The target is a bacterial corrinoid adenosyltransferase.

Target sequence: MKKGLVHIYTGTGKGKTTASVGLAARALGQGQGFTVVYAHFMKRPELYGYHEIDSLKALGATVLGFTDGHPHFNKTLKPEDLRKQVADALVYLSGYCVTSAPDLLIMDEILICVRDGFLDEADLIRFIELKPQSTELILTGRGATRGLIEKADYVSEINKVKHPYDEGMASRKGIEF

Starting binder sequence: MLTPAERELIRRAARNPRLMRRIRFLARVFGRSAEDLLEIFASFADTNGRSEEHAEDLEEWAR

In silico complex, binder last:
């Protein structure tokens, strides 16, 4: 049985989601039998997140979405509700993953959920430990904790060196989001 | 509040002993009740806009 590894894409710079999407595209290019699940958190797909999601679906990935966005942008979303949504999503994904044993599972922005107190680190560690041995797991988001880094086999830190937002540029459809 | 579709998914799942064994195992791992897990699985059938796929996922769990 092949052993799937754990990757963390973290850091303050642009590229964490893009790197995970690129990995999914590479994996799906293998052809029949290689399965990819892309799970996203904290996104507003109806506003901005559909571009990479649409592409991943067209390439054959299973795409799962789990939260109603972030409290800063959805005033009806109380922090306690978001904690429940994230906790429930993790339990669901654990069951999904154990049953389907995807070759690649990407959990986009899950690390922010831990950083911001919407998911207990211990629960995410339990998820990692329970995953099928053969499943490659990618966790993305700012603020990876020391405990999560110790559980990972790869840790890539994408840091901002220069960014046009610091000079007043707005986000552009299809590029930043 | 559970929708009629969610209730039906829960009823189908509850009649499957192998699925319930997996659900109780996961409930123990995460410190949750089996009822919570059933509701979680049913509710995500609608959240992702593909309730057919989620229903198949629940049934596949039994296998």
């Amino acid at each position: 049985m092949k052993k799937g590894l754990v990757h963390i894409y973290t850091g303050t710079g642009k590229g964490k989601t893009t790197a995970s999407v690129g990995l999914a595209a590479r994996a799906l290019g293998q052809g029949q039998g290689f399965t990819v699940v892309y799970a996203h958190f904290m996104k507003r797909p109806e506003l901005y997140g559909y571009h990479e999601i649409d592409s991943l679906k067209a390439l054959g990935a299973t795409v799962l979405g789990f939260t109603d966005g972030h409290p800063h942008f959805n005033k009806t979303l109380k922090p306690e509700d978001l904690r429940k949504q994230v906790a429930d999503a993790l339990v669901y994904l654990s069951g999904y993953c154990v049953t389907s044993a995807p070759d690649l599972l990407i959990m986009d922005e899950i690390l922010i959920c831990v950083r911001d107190g919407f998911l207990d680190e211990a629960d995410l560690i339990r998820f990692i430990e329970l995953k099928p041995q053969s499943t490659e797991l990618i966790l993305t988001g700012r603020g990876a904790t020391r405990g999560l880094i110790e559980k990972a086999d790869y840790v890539s830190e994408i840091n901002k060196v220069k960014h046009p937002y610091d000079e007043g540029m707005a986000s552009r459809k299809g590029i930043e989001f | 509040m559970l929708t009629p579709a969610e209730r039906e998914l829960i009823r189908r799942a509850a009649r499957n002993p192998r699925l319930m064994r997996r659900i109780r195992f996961l409930a123990r791992v995460f410190g949750r009740s089996a009822e919570d897990l059933l509701e979680i699985f049913a509710s995500f059938a609608d959240t992702n806009g593909r309730s057919e796929e989620h229903a198949e996922d629940l049934e596949e769990w039994a296998r």

All structures and binding effects described here are model predictions, and experiments might show something different.

The first trial combined F30V, N48L and H54F in the binder, and predicted binding was much weaker. In the starting design, the binder's Phe30 on helix 2 lay against target Val91, Ser94, Asp123 and Leu130. Its Asn48 on helix 3 touched target Leu64 and hydrogen-bonded to the backbone of Gly65, while its His54 on helix 4 met target Tyr92. Valine covers less surface than phenylalanine, and a leucine side chain cannot form hydrogen bonds. Either might have mattered, but the variant could not be placed reliably on the target, and no single replacement could be blamed.

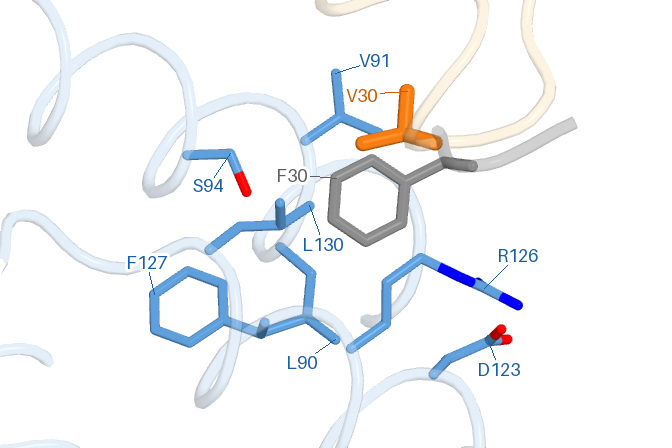
F30V near target Val91, Ser94, Asp123 and Leu130, with the old side chain in gray, the new one in orange and target residues in blue. In every panel, a dashed line is a polar contact in that particular model; the text counts only contacts that most of the models share.

Trial 2 tested F30Q alone, which was predicted to weaken binding. The binding mode again became uncertain. Glutamine put a flexible, polar side chain where a ring had covered target Val91 and Leu130, suggesting that this patch needed a broad nonpolar partner.

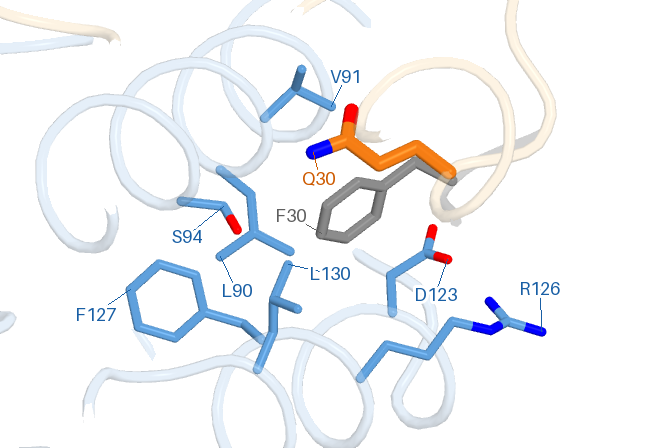
F30Q, overlaid on the earlier design's pose, near target Val91, Ser94, Asp123 and Leu130.

In trial 3, R32M, E60V and W61H together were predicted to be strongly deleterious. The binder's Arg32, in a loop, had formed a salt bridge with target Asp88, which uncharged methionine cannot do. On binder helix 4, Glu60 only grazed target Thr99, whereas Trp61 lay against target Gly95 and Thr99 and hydrogen-bonded to both. Lost charge and a smaller ring were both plausible costs, though no dependable complex emerged.

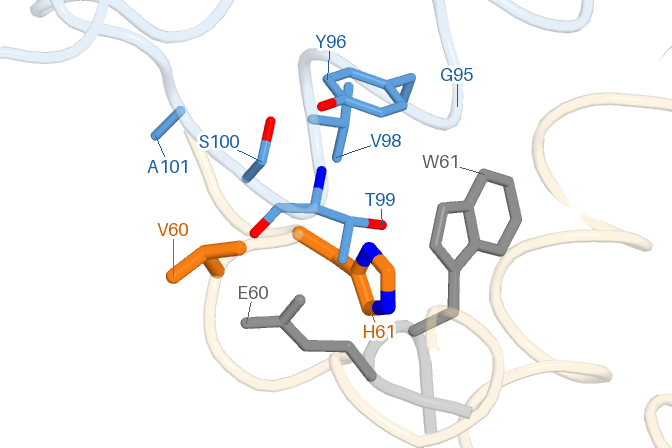
W61H and E60V, overlaid on the earlier design's pose, near target Gly95, Val98 and Thr99.

Trial 4 made the replacement L37F, which scored below the parent sequence. Leu37, on binder helix 3, had rested against target Val91. Phenylalanine is also hydrophobic, but its rigid ring may have been too large for the space. That remained an inference, since the variant's position on the target was unresolved.

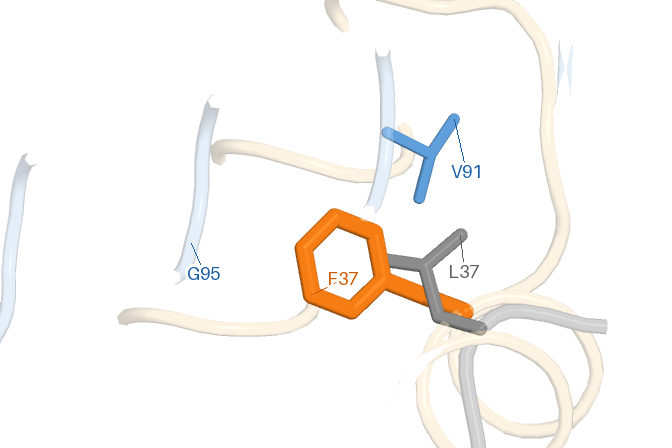
L37F near target Val91 and Gly95.

The combination of R22T, F30Y and L37M in trial 5 was predicted to be neutral and was not retained. The binder's Tyr30 kept the contacts of phenylalanine and added a hydrogen bond to target Ser94. Its Met37 still met target Val91, and position 22 on helix 2 remained peripheral, brushing target Val98 and now Thr99. Elsewhere, binder Ile40 lost contact with target Val91, and binder His54 with target Tyr92. An aromatic ring at 30 and a flexible hydrophobic chain at 37 appeared tolerable, although gains and losses could have cancelled.

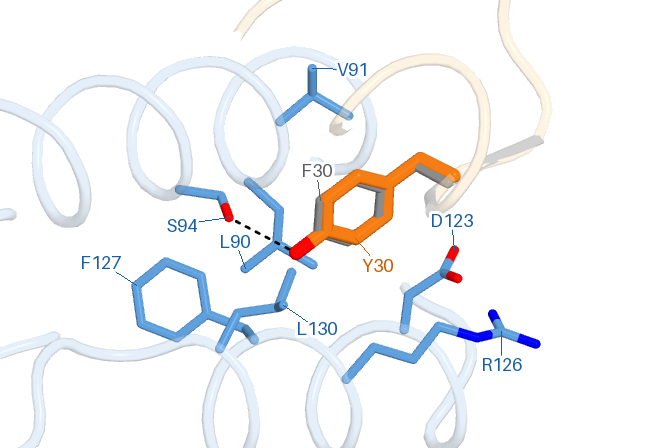
F30Y near target Val91, Ser94, Asp123 and Leu130.

Trial 6 introduced R32H, F41W and H54I, and was expected to reduce affinity sharply. Histidine is shorter than arginine and mostly uncharged, making it a poor substitute in the salt bridge to target Asp88. The binder's Phe41, on helix 3, and His54 had both touched target Tyr92, so one ring beside that tyrosine was enlarged while another was removed. Without a trustworthy model of the complex, the new contacts were unknown.

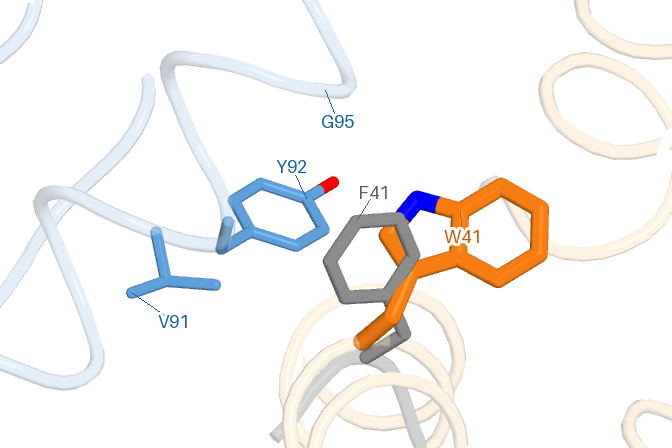
F41W near target Val91, Tyr92 and Gly95.

In trial 7, V29Q was predicted to strengthen binding, and the variant became the parent sequence. On binder helix 2, Gln29 touched target Arg126 and Leu130 just as valine had, and neighboring Phe30 gained contact with that arginine. Glutamine may have suited this partly charged, partly nonpolar surface because it offers methylene groups and a polar tip. It also favors helices more than valine does.

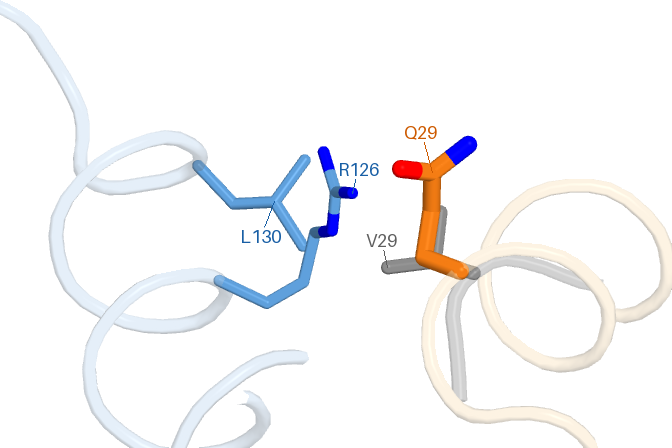
V29Q near target Arg126 and Leu130.

Trial 8 tested H54F alone, and predicted binding was essentially unchanged, so the parent sequence was kept. In that parent, binder His54 touched target Leu64, whereas phenylalanine lay against target Tyr92, Gly95 and Tyr96. Binder Phe41 gained contact with target Val91. Binder Trp61 reached target Val98 but lost its packing against Gly95 and its hydrogen bond to Thr99. These losses may have offset the new aromatic contacts.

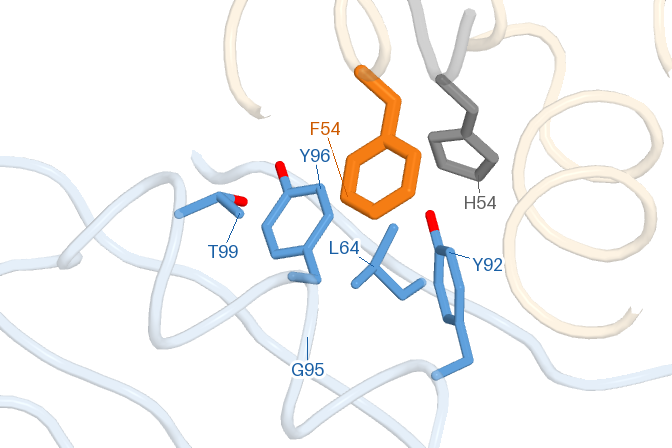
H54F near target Leu64, Tyr92, Gly95 and Tyr96.

Q29E and F44I, paired in trial 9, were predicted to be deleterious. Binder Glu29 stayed against target Arg126 and Leu130 and hydrogen-bonded to the arginine through backbone, but no salt bridge appeared despite their opposite charges. On binder helix 3, Phe44 had touched target Phe66, Ala89 and Tyr92; isoleucine kept both aromatic partners and met Asp88 in place of Ala89. Binder Trp61 also lost its hydrogen bond to target Thr99. Poorer filling between the target's rings was one possible cause, but neither replacement was isolated.

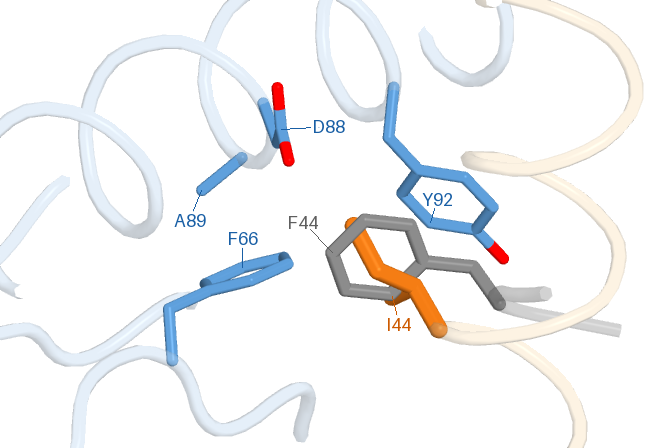
F44I near target Phe66, Asp88, Ala89 and Tyr92.

With L26V in trial 10, predicted binding was weaker. Leu26, on binder helix 2, had only skimmed target Val91, Ser94, Gly95 and Leu130, while valine made firmer contact with Ser94, Gly95 and Val98. Binder Phe30 and Trp61 gained target Phe127 and Tyr96, respectively, and binder Phe41 lost target Gly95. These contacts did not readily explain the result. The shorter, beta-branched side chain may have disturbed the binder's own helix packing.

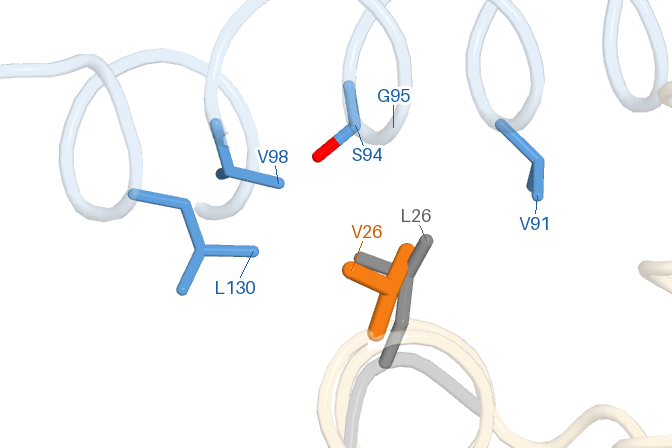
L26V near target Ser94, Gly95 and Val98.

Trial 11 combined Q29W with F44I and scored far below the parent sequence. No convincing bound arrangement was found to replace the contacts of binder Gln29 with target Arg126 and Leu130, or of binder Phe44 with target Phe66, Ala89 and Tyr92. Because trial 9 also carried F44I and fell less far, bulky tryptophan appeared less suitable than glutamate at position 29, at least in that background.

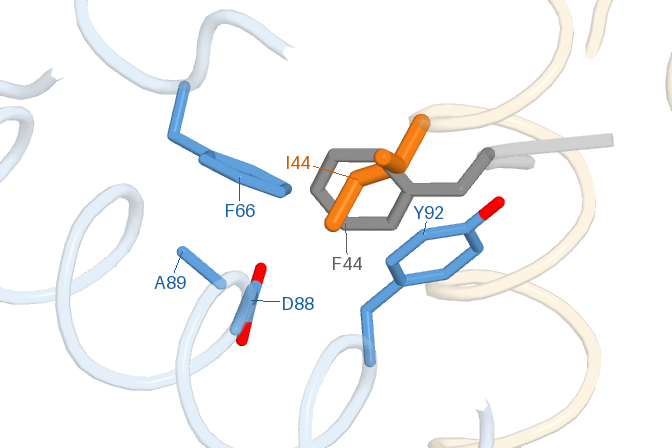
F44I near target Phe66, Asp88, Ala89 and Tyr92.

In trial 12, R32Q and I40Q were predicted to weaken binding greatly. Ile40, on binder helix 3, had lain against target Asp88, Val91 and Tyr92, and binder Arg32 had paired with the same aspartate. The two glutamines removed a positive charge and a hydrophobic side chain from adjoining parts of the interface. Either loss could explain the outcome, and the variant's placement was too uncertain to say more.

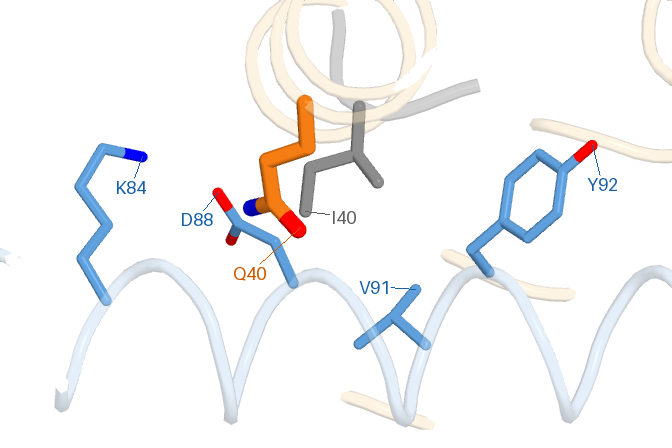
I40Q near target Asp88, Val91 and Tyr92.

Trial 13 brought together A13V, N48H and H54F, which were expected to enhance affinity greatly, and all were carried into the new parent sequence. Position 13, on binder helix 1, made no lasting target contact before or after. Binder Asn48 had also lacked one in the preceding parent, but His48 lay against target Leu64 and Phe66 and hydrogen-bonded to the backbone of Gly65. Binder Phe54 again met target Tyr92, Gly95 and Tyr96.

The changes around binder Phe41 and Trp61 seen in trial 8 recurred, binder Leu58 gained target Thr99, and binder Phe30 lost target Arg126. Since H54F alone had been neutral, the gain seemed to require at least one of the other replacements. Histidine's ability to both pack and hydrogen-bond offered an attractive explanation, but a contribution from Val13 or cooperation with Phe54 could not be excluded.

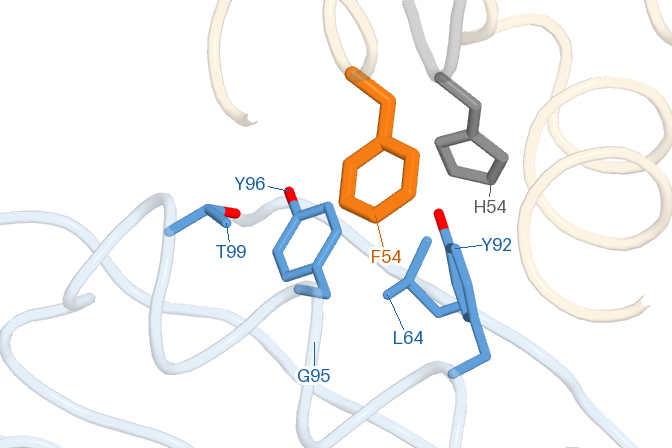
H54F near target Leu64, Tyr92, Gly95 and Tyr96.

H48Q and F54L in trial 14 made predicted binding much weaker. Binder Gln48 preserved the hydrogen bond to target Gly65 but no longer lay against Leu64 and Phe66. Binder Leu54 only grazed target Tyr92, and binder Phe41 lost target Val91. The hydrogen bond was apparently insufficient once both rings and their packing were gone.

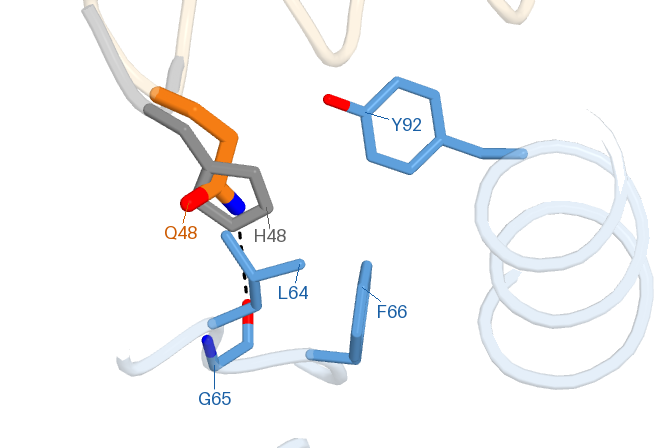
H48Q near target Leu64, Gly65 and Phe66.

Trial 15, with F54R and L58M, was predicted to be strongly deleterious. Binder Arg54 kept only a marginal contact with target Tyr92, giving up Gly95 and Tyr96. Further along binder helix 4, Met58 did not maintain leucine's contact with target Thr99, and binder Phe41 again lost target Val91. The two flexible side chains probably covered this uncharged surface less well than those they replaced.

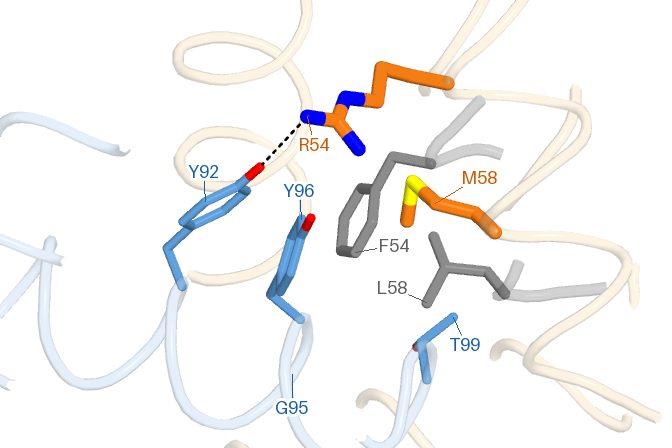
F54R and L58M near target Tyr92, Gly95, Tyr96 and Thr99.

In trial 16, Q29Y alone was expected to reduce affinity substantially. Like glutamine, binder Tyr29 touched target Arg126 and Leu130 and formed a backbone-mediated hydrogen bond with the arginine, but neighboring Phe30 lost target Asp123. So small a contact change hardly explained the large effect. Together with the tryptophan variant, however, it suggested that position 29 accommodated large rings poorly.

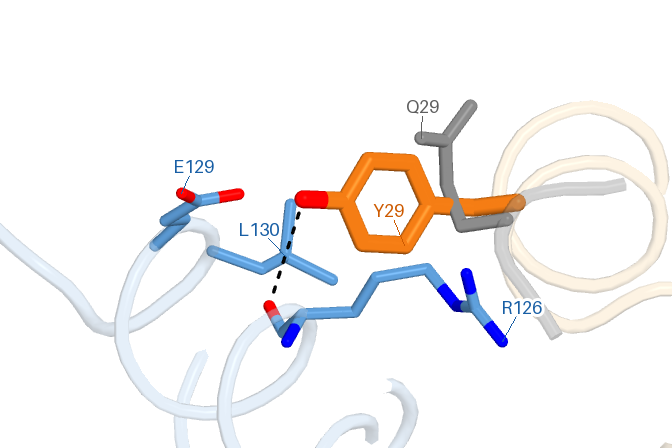
Q29Y near target Arg126, Glu129 and Leu130.

The pair R32N and F54I in trial 17 scored far below the parent sequence and gave no reliable bound structure. Asparagine lacks the reach and charge with which binder Arg32 engaged target Asp88, and isoleucine lacks the flat face that binder Phe54 presented to target Tyr92, Gly95 and Tyr96. Every replacement of Arg32 had accompanied a large predicted loss, though always alongside other changes.

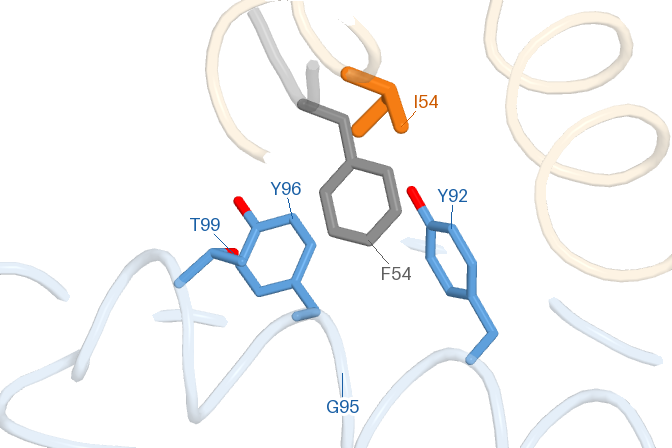
F54I near target Tyr92, Gly95 and Tyr96.

Trial 18 combined H48E and F54W, and predicted binding was far weaker. Binder Glu48 merely brushed target Val63 and Gly65, losing histidine's packing and hydrogen bond; its carboxylate cannot donate a hydrogen bond to a backbone carbonyl. Binder Trp54 retained target Tyr92 and Tyr96 but not Gly95, and binder Ile40 lost target Val91. New contacts from binder Leu26 to target Ser94, and from binder Trp61 to the backbone of target Val98, apparently did not compensate.

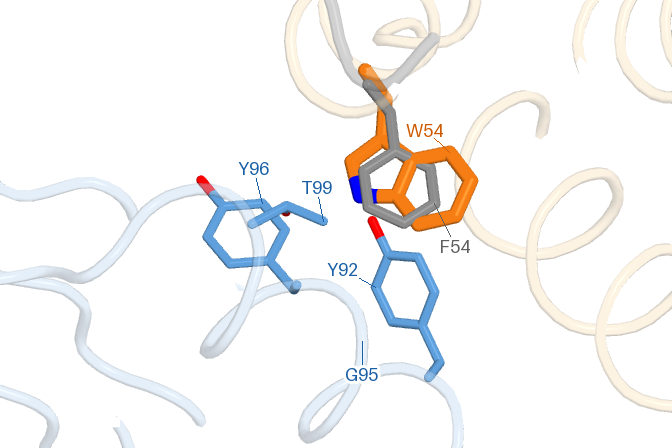
F54W near target Tyr92, Gly95 and Tyr96.

In trial 19, A14R and D36E were predicted to be beneficial, and both were retained. Neither position 14, on binder helix 1, nor position 36, on helix 3, made persistent contact with the target before or after, so contacts did not explain the gain. Glutamate favors helices more than aspartate does, and longer-range electrostatics may also have contributed, but both ideas were speculative.

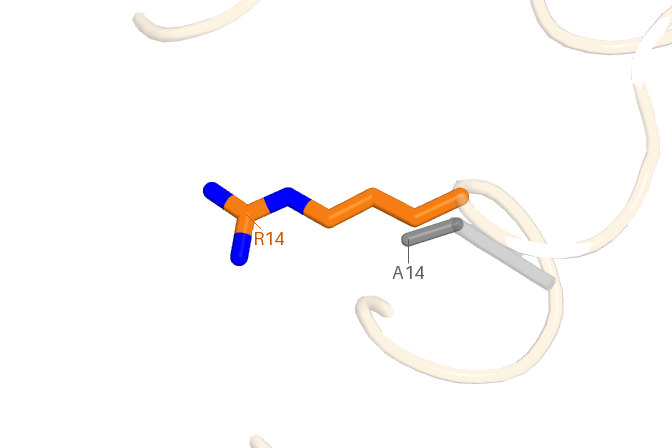
A14R, with no target residue close enough to be drawn.

The best design overall carried A13V, A14R, V29Q, D36E, N48H and H54F. It had a confidently modelled interface and was predicted to bind much more strongly than the starting design.

Final binder sequence: MLTPAERELIRRVRRNPRLMRRIRFLARQFGRSAEELLEIFASFADTHGRSEEFAEDLEEWAR

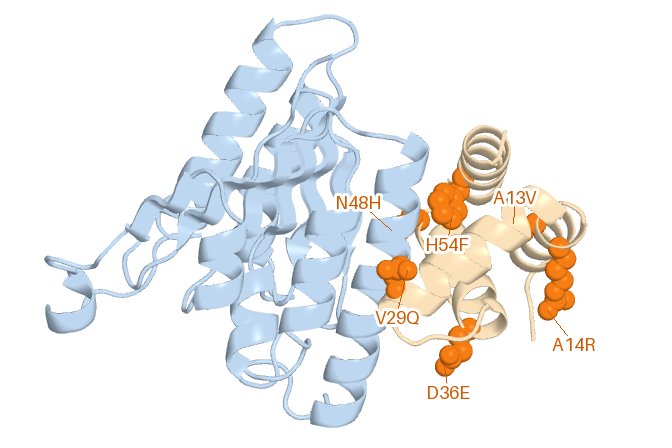
The whole final complex, with the target in pale blue, the binder in pale orange and side chains that differ from the start as orange spheres.

For this target, the predictions favored broad hydrophobic coverage of the helix bearing Val91, Tyr92 and Gly95, supplied by binder Leu37, Ile40, Phe41, Phe44 and Phe54, with Leu58 and Trp61 extending toward target Val98 and Thr99. Binder position 30 suited an aromatic ring, phenylalanine or possibly tyrosine, against target Val91 and Leu130, and binder Phe25 also covered that leucine. Around this center, the predictions favored neutral, flexible glutamine at binder position 29 beside target Arg126, arginine at 32 opposite target Asp88, and histidine at 48 against target Leu64, Gly65 and Phe66, in combination with Phe54.

Single replacements argued against glutamine at binder position 30, tyrosine at 29, phenylalanine at 37 and valine at 26. Combined replacements argued, less decisively, against removing the charge at 32, making 40 polar, enlarging 41, or giving up the side chains favored at 44, 48, 54, 58 and 61. Throughout, the predictions favored side chains matched in size and shape to their patch of the target, and an added contact or hydrogen bond did not by itself mean stronger predicted binding.